The target is the ribosomal-protein-alanine N-acetyltransferase of Dielma fastidiosa.

Target sequence: MEIETDRRFQLRLLDEKDAAELLALDMHNRAFFEKTLATPESEYYTLQQHVKMLADLSVKAEQGSAYMFGIFIDGELNGCISITDIVYGPLCSGMLGYYLDERYNGCGIMSAAVSLVLKFGFEKLKLHRIEAGAMERNAGSVHVLKKNGFMVEGTNRKNVNINHQWEDHLMLAVLKEEWEEQFNV

Starting minibinder sequence: MRRRIRGAMLVPDGPDNYYLYYIDEDGRTYAAEITREEYRLLRRYPSLFLVEVDDDDEIRFRLR

Here is the predicted structure of the unmutated complex.
């Protein structure tokens, strides 16, 4: 099967005005996302909860502690990529997370989006370290992370409930100095 | 020569500063300062996207 890899995308910060579109994305992909993403709270699939979540994230972006970008393809919201739990001082680190509509898996979009967020995180936010977690069997996510220079540091045992099971996660990270060296920055 | 752009990211920095991060088809990433008007336009019309950047770093956008 030939996959079109020339699709262009745009990332921008989400805010509460995006709540309805994000809810639609999450509802449309519910069965697909529940195979690999943390089980959400019972009220997650409501407009009210999405408005609240995005309003809270807007406050965190103003404070510099979290950023959630929508992934827009052909003008439609089709995924999310975020850097959260940003802490400065002796840690100087953040946590990368993301998901994408099933239709766009294997198109290289998420790998390119991660590349942009890493540049933002290391150069604009001045982070030293960016972390991510993925189930080992989530080969697509592990591939995206490794392609972007993340290295496995270990396994967190049964640390996230996914599809009614407590799942192990590979813990990966990339350091600013590794990123600069690998991507010639 | 013009670089073909795979994707972009809009980044505001307070009320006065706006940035466009972009990635070309070879996977190389870039950052450029943009005007508030450019930022507002790209944000308002999410089907408007970066297509290419030329040797003079002129940024071209297209509405899909």
């Amino acid at each position: 099967m030939e996959i079109e890899t020339d699709r262009r995308f745009q990332l921008r910060l989400l805010d509460e005005k995006d709540a309805a579109e994000l809810l639609a994305l999450d509802m449309h992909n519910r069965a697909f996302f529940e195979k690999t993403l943390a089980t959400p709270e019972s009220e997650y699939y409501t407009l009210q909860q999405h408005v609240k979540m995005l309003a809270d994230l807007s406050v965190k972006a103003e404070q510099g502690s979290a950023y959630m970008f929508g992934i827009f393809i052909d003008g439609e919201l089709n995924g999310c990529i975020s850097i959260t739990d940003i802490v400065y001082g002796p840690l100087c680190s953040g946590m990368l997370g993301y998901y994408l509509d099933e239709r766009y898996n294997g198109c290289g979009i998420m790998s390119a989006a991660v590349s942009l967020v890493l540049k933002f995180g290391f150069e604009k936010l001045k982070l030293h370290r960016i972390e991510a977690g993925a189930m080992e069997r989530n080969a697509g996510s592990v591939h995206v992370l490794k392609k972007n220079g993340f290295m496995v540091e270990g396994t967190n045992r049964k640390n996230v409930n996914i599809n009614h099971q407590w799942e192990d996660h590979l813990m990966l990270a990339v350091l600013k100095e590794e990123w600069e060296e690998q991507f010639n920055v | 020569m013009r670089r073909r752009i795979r994707g972009a990211m809009l980044v505001p920095d307070g009320p006065d500063n706006y940035y466009l991060y972009y990635i070309d088809e070879d996977g190389r990433t870039y950052a450029a300062e943009i005007t508030r008007e450019e930022y507002r336009l790209l944000r308002r019309y999410p089907s408007l996207f970066l297509v290419e950047v030329d040797d003079d770093d002129e940024i071209r956008f297209r509405l899909r």

All structures and effects described here are computed, and none has been confirmed by experiment.

The I5E+V11Y+Y21Q mutant is predicted to lose much of its affinity relative to the starting design, which is the first reference. In that reference, binder V11 and Y21 both rest against target F120, Y21 also meets target K119, and I5 makes a backbone hydrogen bond to target R8. The mutant has no reliable pose. Disturbed packing around F120 is a plausible cause, though the substitutions cannot be separated.

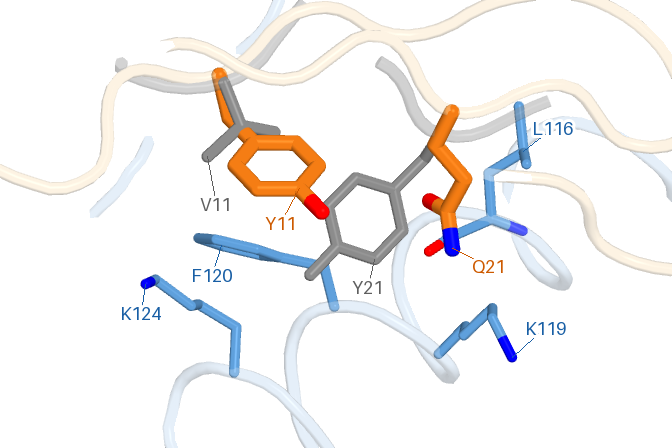
Y21Q and V11Y, overlaid on the reference pose near target L116, K119, F120 and K124, with old side chains gray, new ones orange and target residues blue. Each close-up shows one of several predicted models, with close polar atoms joined by dashes; the text follows the consensus of the predictions, so the two can differ.

Carrying L42Q+R64P, the binder is essentially unchanged in predicted binding. Its helix residue 42, formerly just grazing target Q10, now packs there and makes a backbone hydrogen bond. Proline at the C-terminus gives up a salt bridge to target D74 but also removes a positive charge near target R8, so gains and losses may cancel.

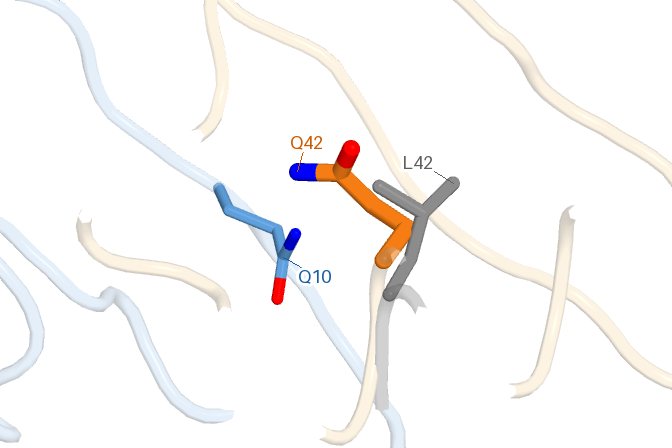
L42Q beside target Q10.

For R28I+R43M, the prediction is no appreciable effect on binding. Binder position 28 has no steady contact in either form. On the helix, methionine still lies against target R12 but loses arginine's salt bridge to target D15 and hydrogen bond to the L13 backbone. Relief of repulsion from R12 may compensate.

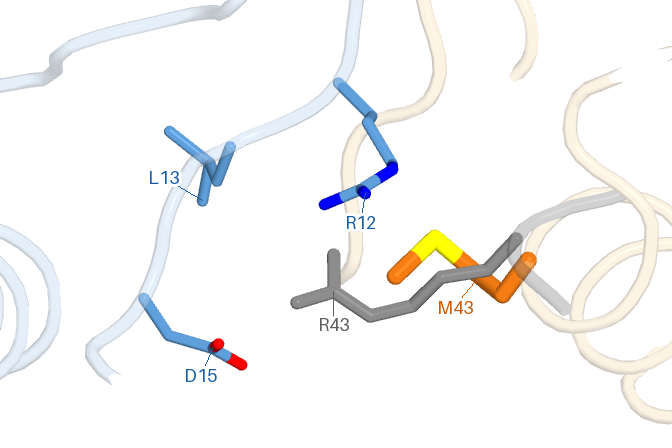
R43M with target R12, L13 and D15.

The computed effect of L10A+P46V+R64N is strongly detrimental, and no dependable pose remains. In the reference, binder L10 pairs its backbone with target L11 and covers target Q10 and R12, while loop residue P46 touches target F72. Since R64 has already proved replaceable, suspicion falls mainly on the smaller side chain at 10 or the altered loop.

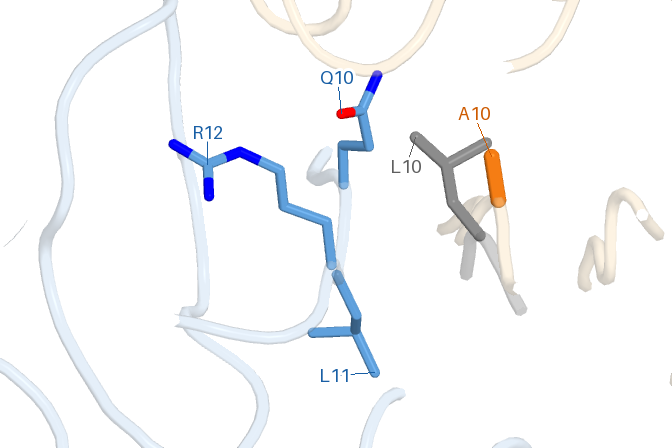
L10A overlaid on the reference pose, with target Q10, L11 and R12.

Applied to this binder, A8V+M9Q is predicted to be highly damaging. Both positions lie on the binder's first strand, where A8 forms backbone hydrogen bonds with target F9 and L11, and M9 sits among target L11, F69, L116, V117 and F120. The mutant cannot be placed confidently. Burying a polar amide in such a hydrophobic pocket is probably costly.

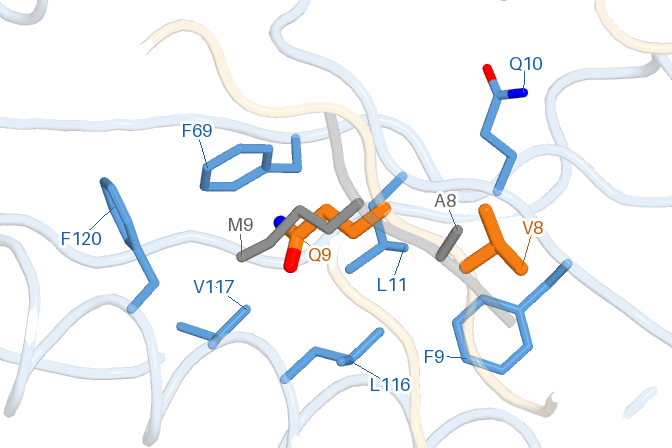
M9Q and A8V overlaid on the reference pose, with target F9, L11, F69, L116 and F120.

T29Q+V51E greatly hinders binding in the prediction. On the binder's third strand, glutamine gains a hydrogen bond to target S115 and keeps contact with K119, but leaves L116. Position 51, on the fourth strand, loses its faint contact with target R8. These modest shifts do not explain so large a decline.

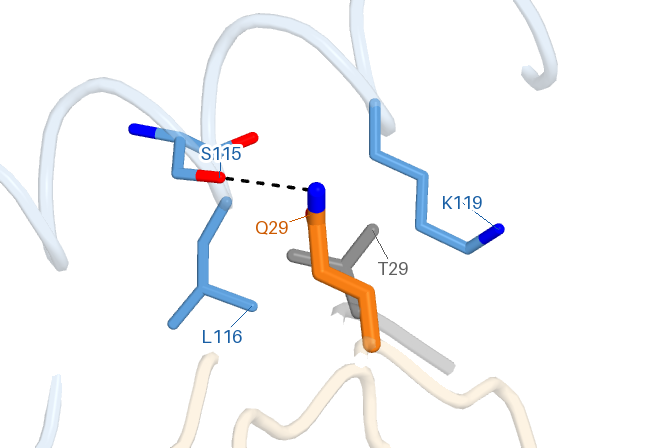
T29Q against target S115, L116 and K119.

The G7L+Y21G mutant is also expected to lose a great deal of affinity, and it yields no credible pose. Binder G7 lies in the pairing strand, only brushing target F9 and L116, where leucine may be hard to accommodate. Glycine at 21 removes the second-strand ring that covers target K119 and F120. Either could be responsible.

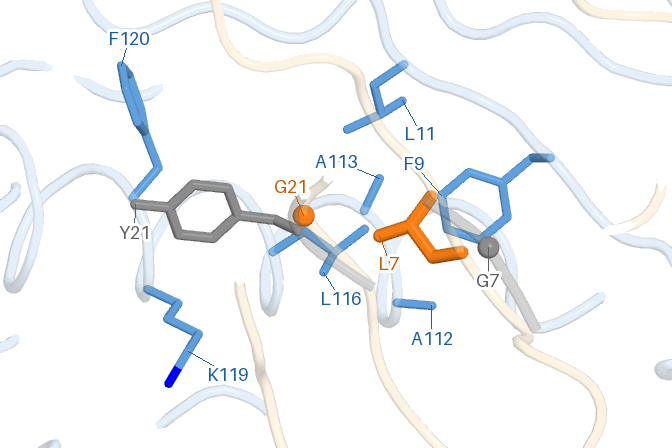
Y21G and G7L overlaid on the reference pose, with target F9, L116, K119 and F120.

With L10V+E25Y, modelled binding stays about level with the reference. Valine, well suited to strands, preserves the backbone pairing with target L11 and the packing on R12, though not on Q10. In a binder loop, tyrosine replaces an acid near target D6 and hydrogen-bonds to it, without evident net benefit.

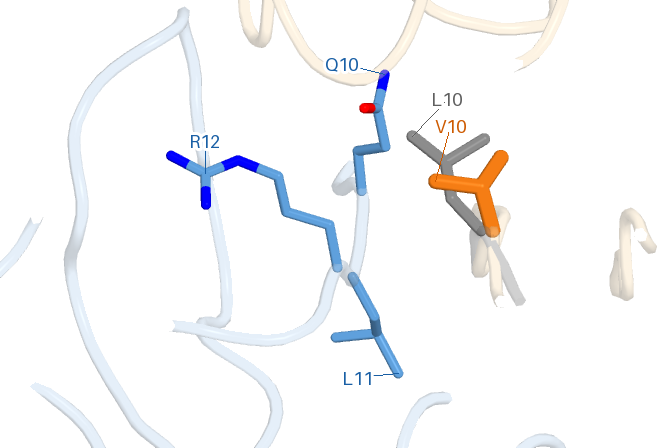
L10V with target Q10, L11 and R12.

For M9L+R43Y+F61L, the prediction is enhanced binding, and this mutant becomes the reference. Binder L9 keeps the pocket hydrophobic, touching target L11, F69, L116 and F120. Y43 lies against target R12 without arginine's repulsion, though it forfeits the salt bridge to D15. Position 61, on the fifth strand, makes no steady contact. The gain belongs to the three substitutions together.

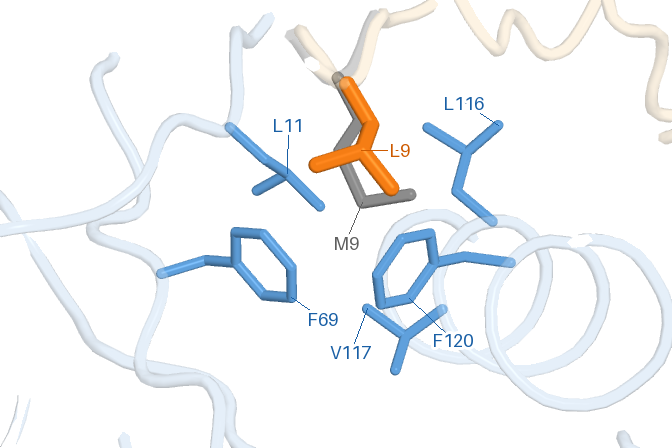
M9L among target L11, F69, L116, V117 and F120.

The predicted effect of Y43L+S47A is unfavorable. Binder residue 43 still meets target R12, and loop residue 47 still meets target D74, but binder L10 loses its packing on R12. Both substitutions remove a hydroxyl, and an aromatic face may suit the target arginine better than leucine does.

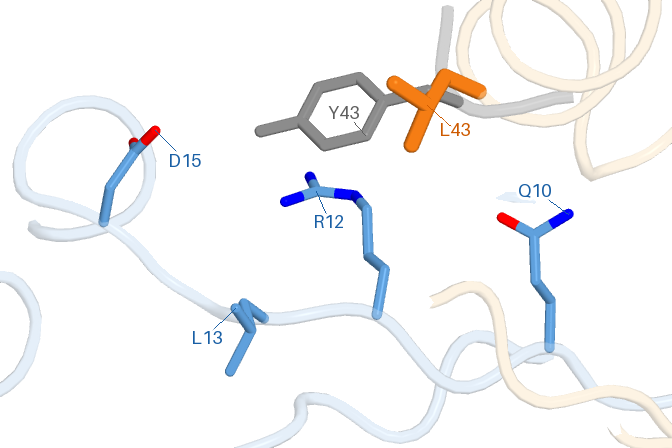
Y43L with target Q10, R12, L13 and D15.

R6A+T29K+P46T is predicted to be severely detrimental to binding. Alanine at binder position 6 retains strand pairing with target F9 but loses the hydrogen bond to the target C107 backbone. Binder K29 leaves target L116 and places a positive charge beside K119, while residue 46 shifts from target G75 to Q10. The lost bond and the added charge are both plausible liabilities.

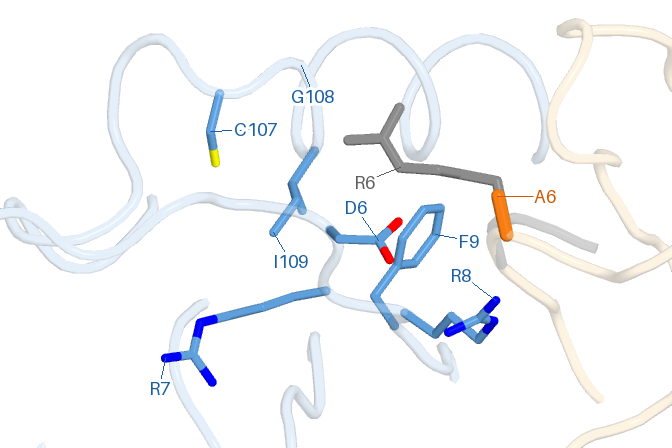
R6A with target R8, F9, C107 and G108.

For this binder, A8L+L9Y+Y43M sharply hinders predicted binding, leaving no trustworthy pose. Methionine at 43 was tolerated earlier, which directs attention to the first strand. Larger side chains at 8 and 9 may disrupt pairing with target F9 and L11 or overfill the pocket beside target F69 and L116.

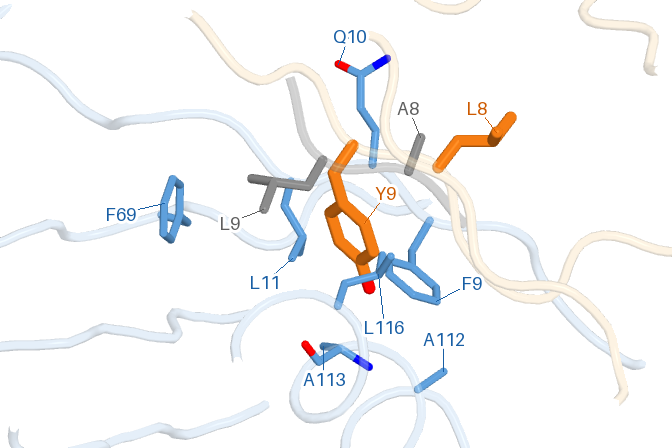
L9Y and A8L overlaid on the reference pose, with target F9, L11, F69 and L116.

The A31E+V51I mutant gains predicted affinity and becomes the reference. The contacts offer no clear reason: on the third strand, binder A31 only grazed target K119, E31 sits near the like-charged target E123, and I51 has no steady contact. The binder may settle differently, since its L9 trades target F120 for V117, V11 reaches target K124, and P12 regains target L13. Binder D13 and T29 meanwhile leave target K124 and L116, respectively.

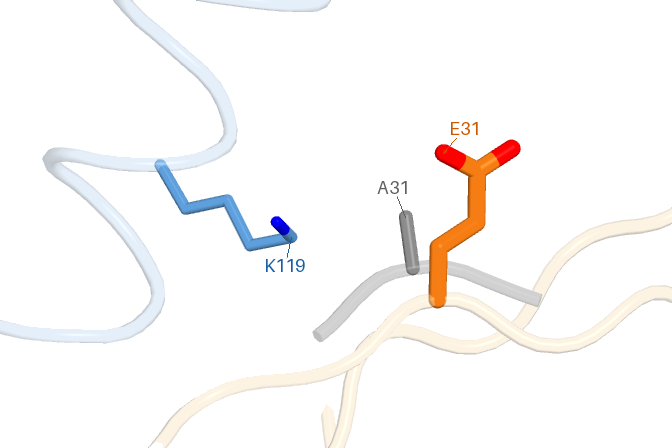
A31E near target K119.

Carrying P12F+Y21Q+I23F, the binder is greatly impaired in modelled binding. Its loop residue P12 nestles against target L13, Y67, F69 and F120, whereas phenylalanine makes no steady contact. Binder Q21 keeps target K119 and F120 and bonds to the F120 backbone, and second-strand F23 adds target S115 to A112 and L116. Losing the proline's fit is a likely cost, although losing the tyrosine ring may also matter.

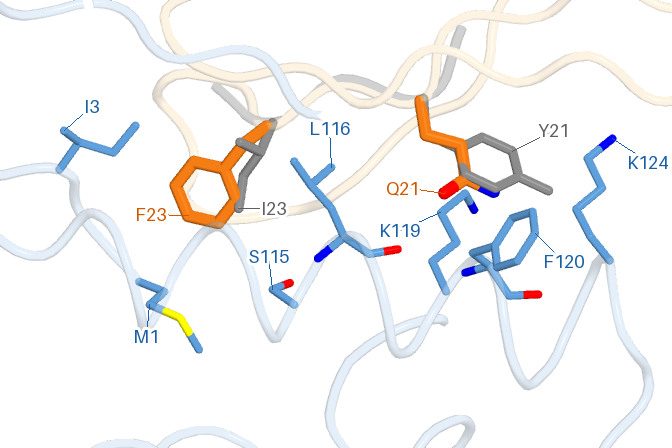
I23F and Y21Q with target S115, L116, K119 and F120.

For A8V+P46S, the prediction is little change in binding. Binder V8 preserves the backbone pairing and adds packing on target Q10, while S46 exchanges contact with target G75 for hydrogen bonds to R8 and Q10. This tolerance of valine points to M9Q as the main liability in A8V+M9Q, although the background differs.

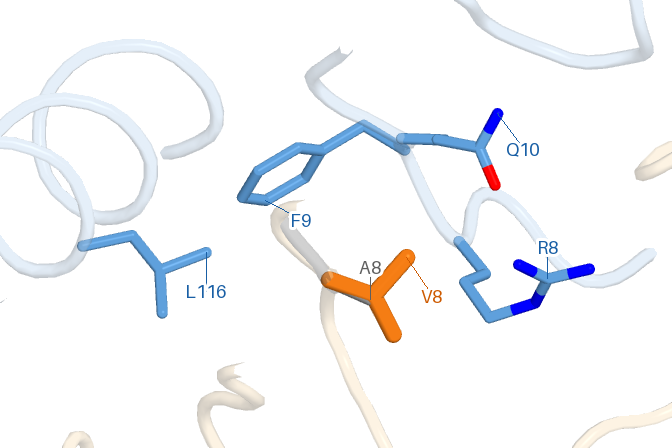
A8V with target R8, F9, Q10 and L116.

The computed effect of I5V+T29P is neutral. Binder residue 5 loses its backbone hydrogen bond to target R8, and P29 moves from target S115 to K119 and F183. New hydrogen bonds from binder S47 to the backbone of target D74 and G75 may offset the loss.

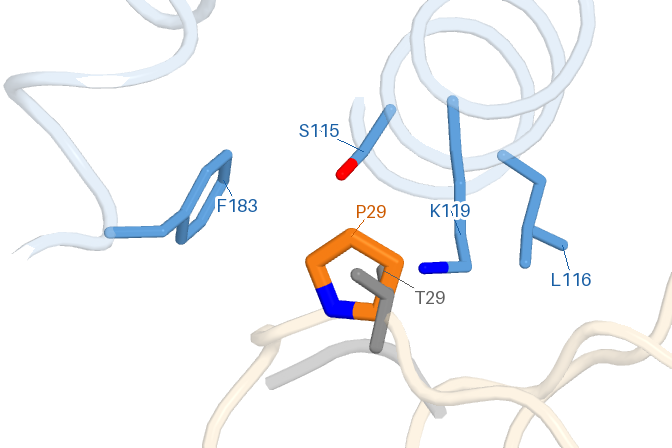
T29P with target S115, L116, K119 and F183.

T29P+Y30H is predicted to be detrimental to binding. Binder P29 makes the same contacts as in the preceding mutant, and residue 30 only brushes target K119 in either form, but binder I23 loses target A112. Histidine may support the binder's sheet less well than tyrosine, though the absence of I5V also distinguishes this mutant.

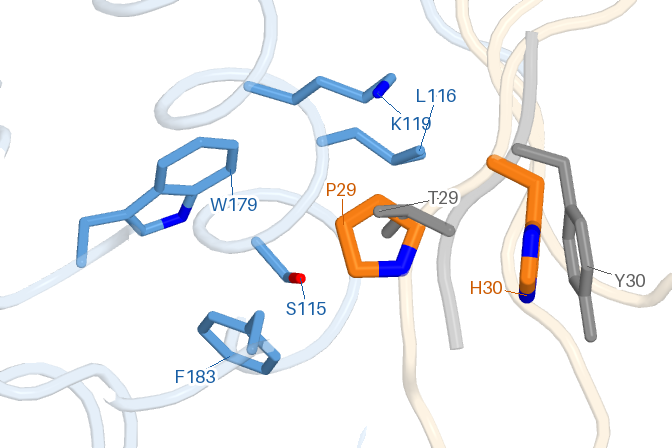
T29P and Y30H with target S115, K119, W179 and F183.

The best design overall carries M9L+A31E+R43Y+V51I+F61L. It is predicted to bind better than the starting design, with a confidently modelled interface.

Final sequence: MRRRIRGALLVPDGPDNYYLYYIDEDGRTYEAEITREEYRLLYRYPSLFLIEVDDDDEIRLRLR

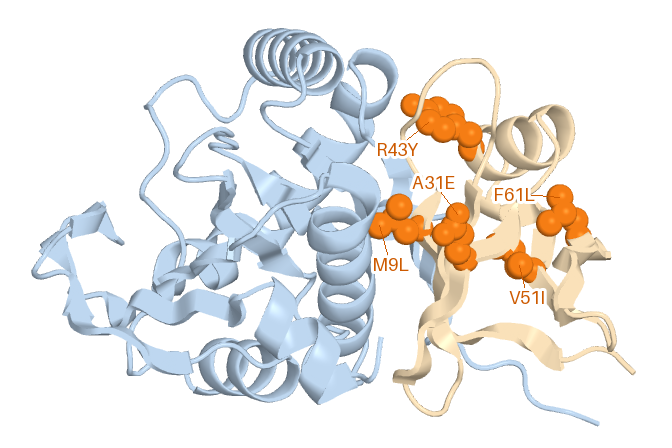
The final complex, with the target pale blue, the binder pale orange and side chains that differ from the start as orange spheres.

The predictions favor a binder whose residues 6, 8 and 10 pair through their backbone with target F9 and L11. They favor arginine at 6, reaching the target backbone at C107 and G108, alanine or valine at 8, and leucine or valine at 10. Position 9 suits a medium-sized nonpolar side chain, such as leucine or methionine, in the pocket formed by target L11, F69, L116 and V117. Binder V11, P12, Y21 and I23 extend this packing toward target F120, K119 and A112. Tyrosine at 43 lies against target R12 and, in the final model, hydrogen-bonds to D15 and the L13 backbone. The terminal salt bridge from binder R64 appears dispensable.

Although no substitution was tested alone, the predictions counsel against polar or aromatic residues at 9, bulk at 7, long polar side chains at 29, and removal of R6, P12 or Y21. They favor preserving strand pairing and hydrophobic fit over adding hydrogen bonds at the periphery.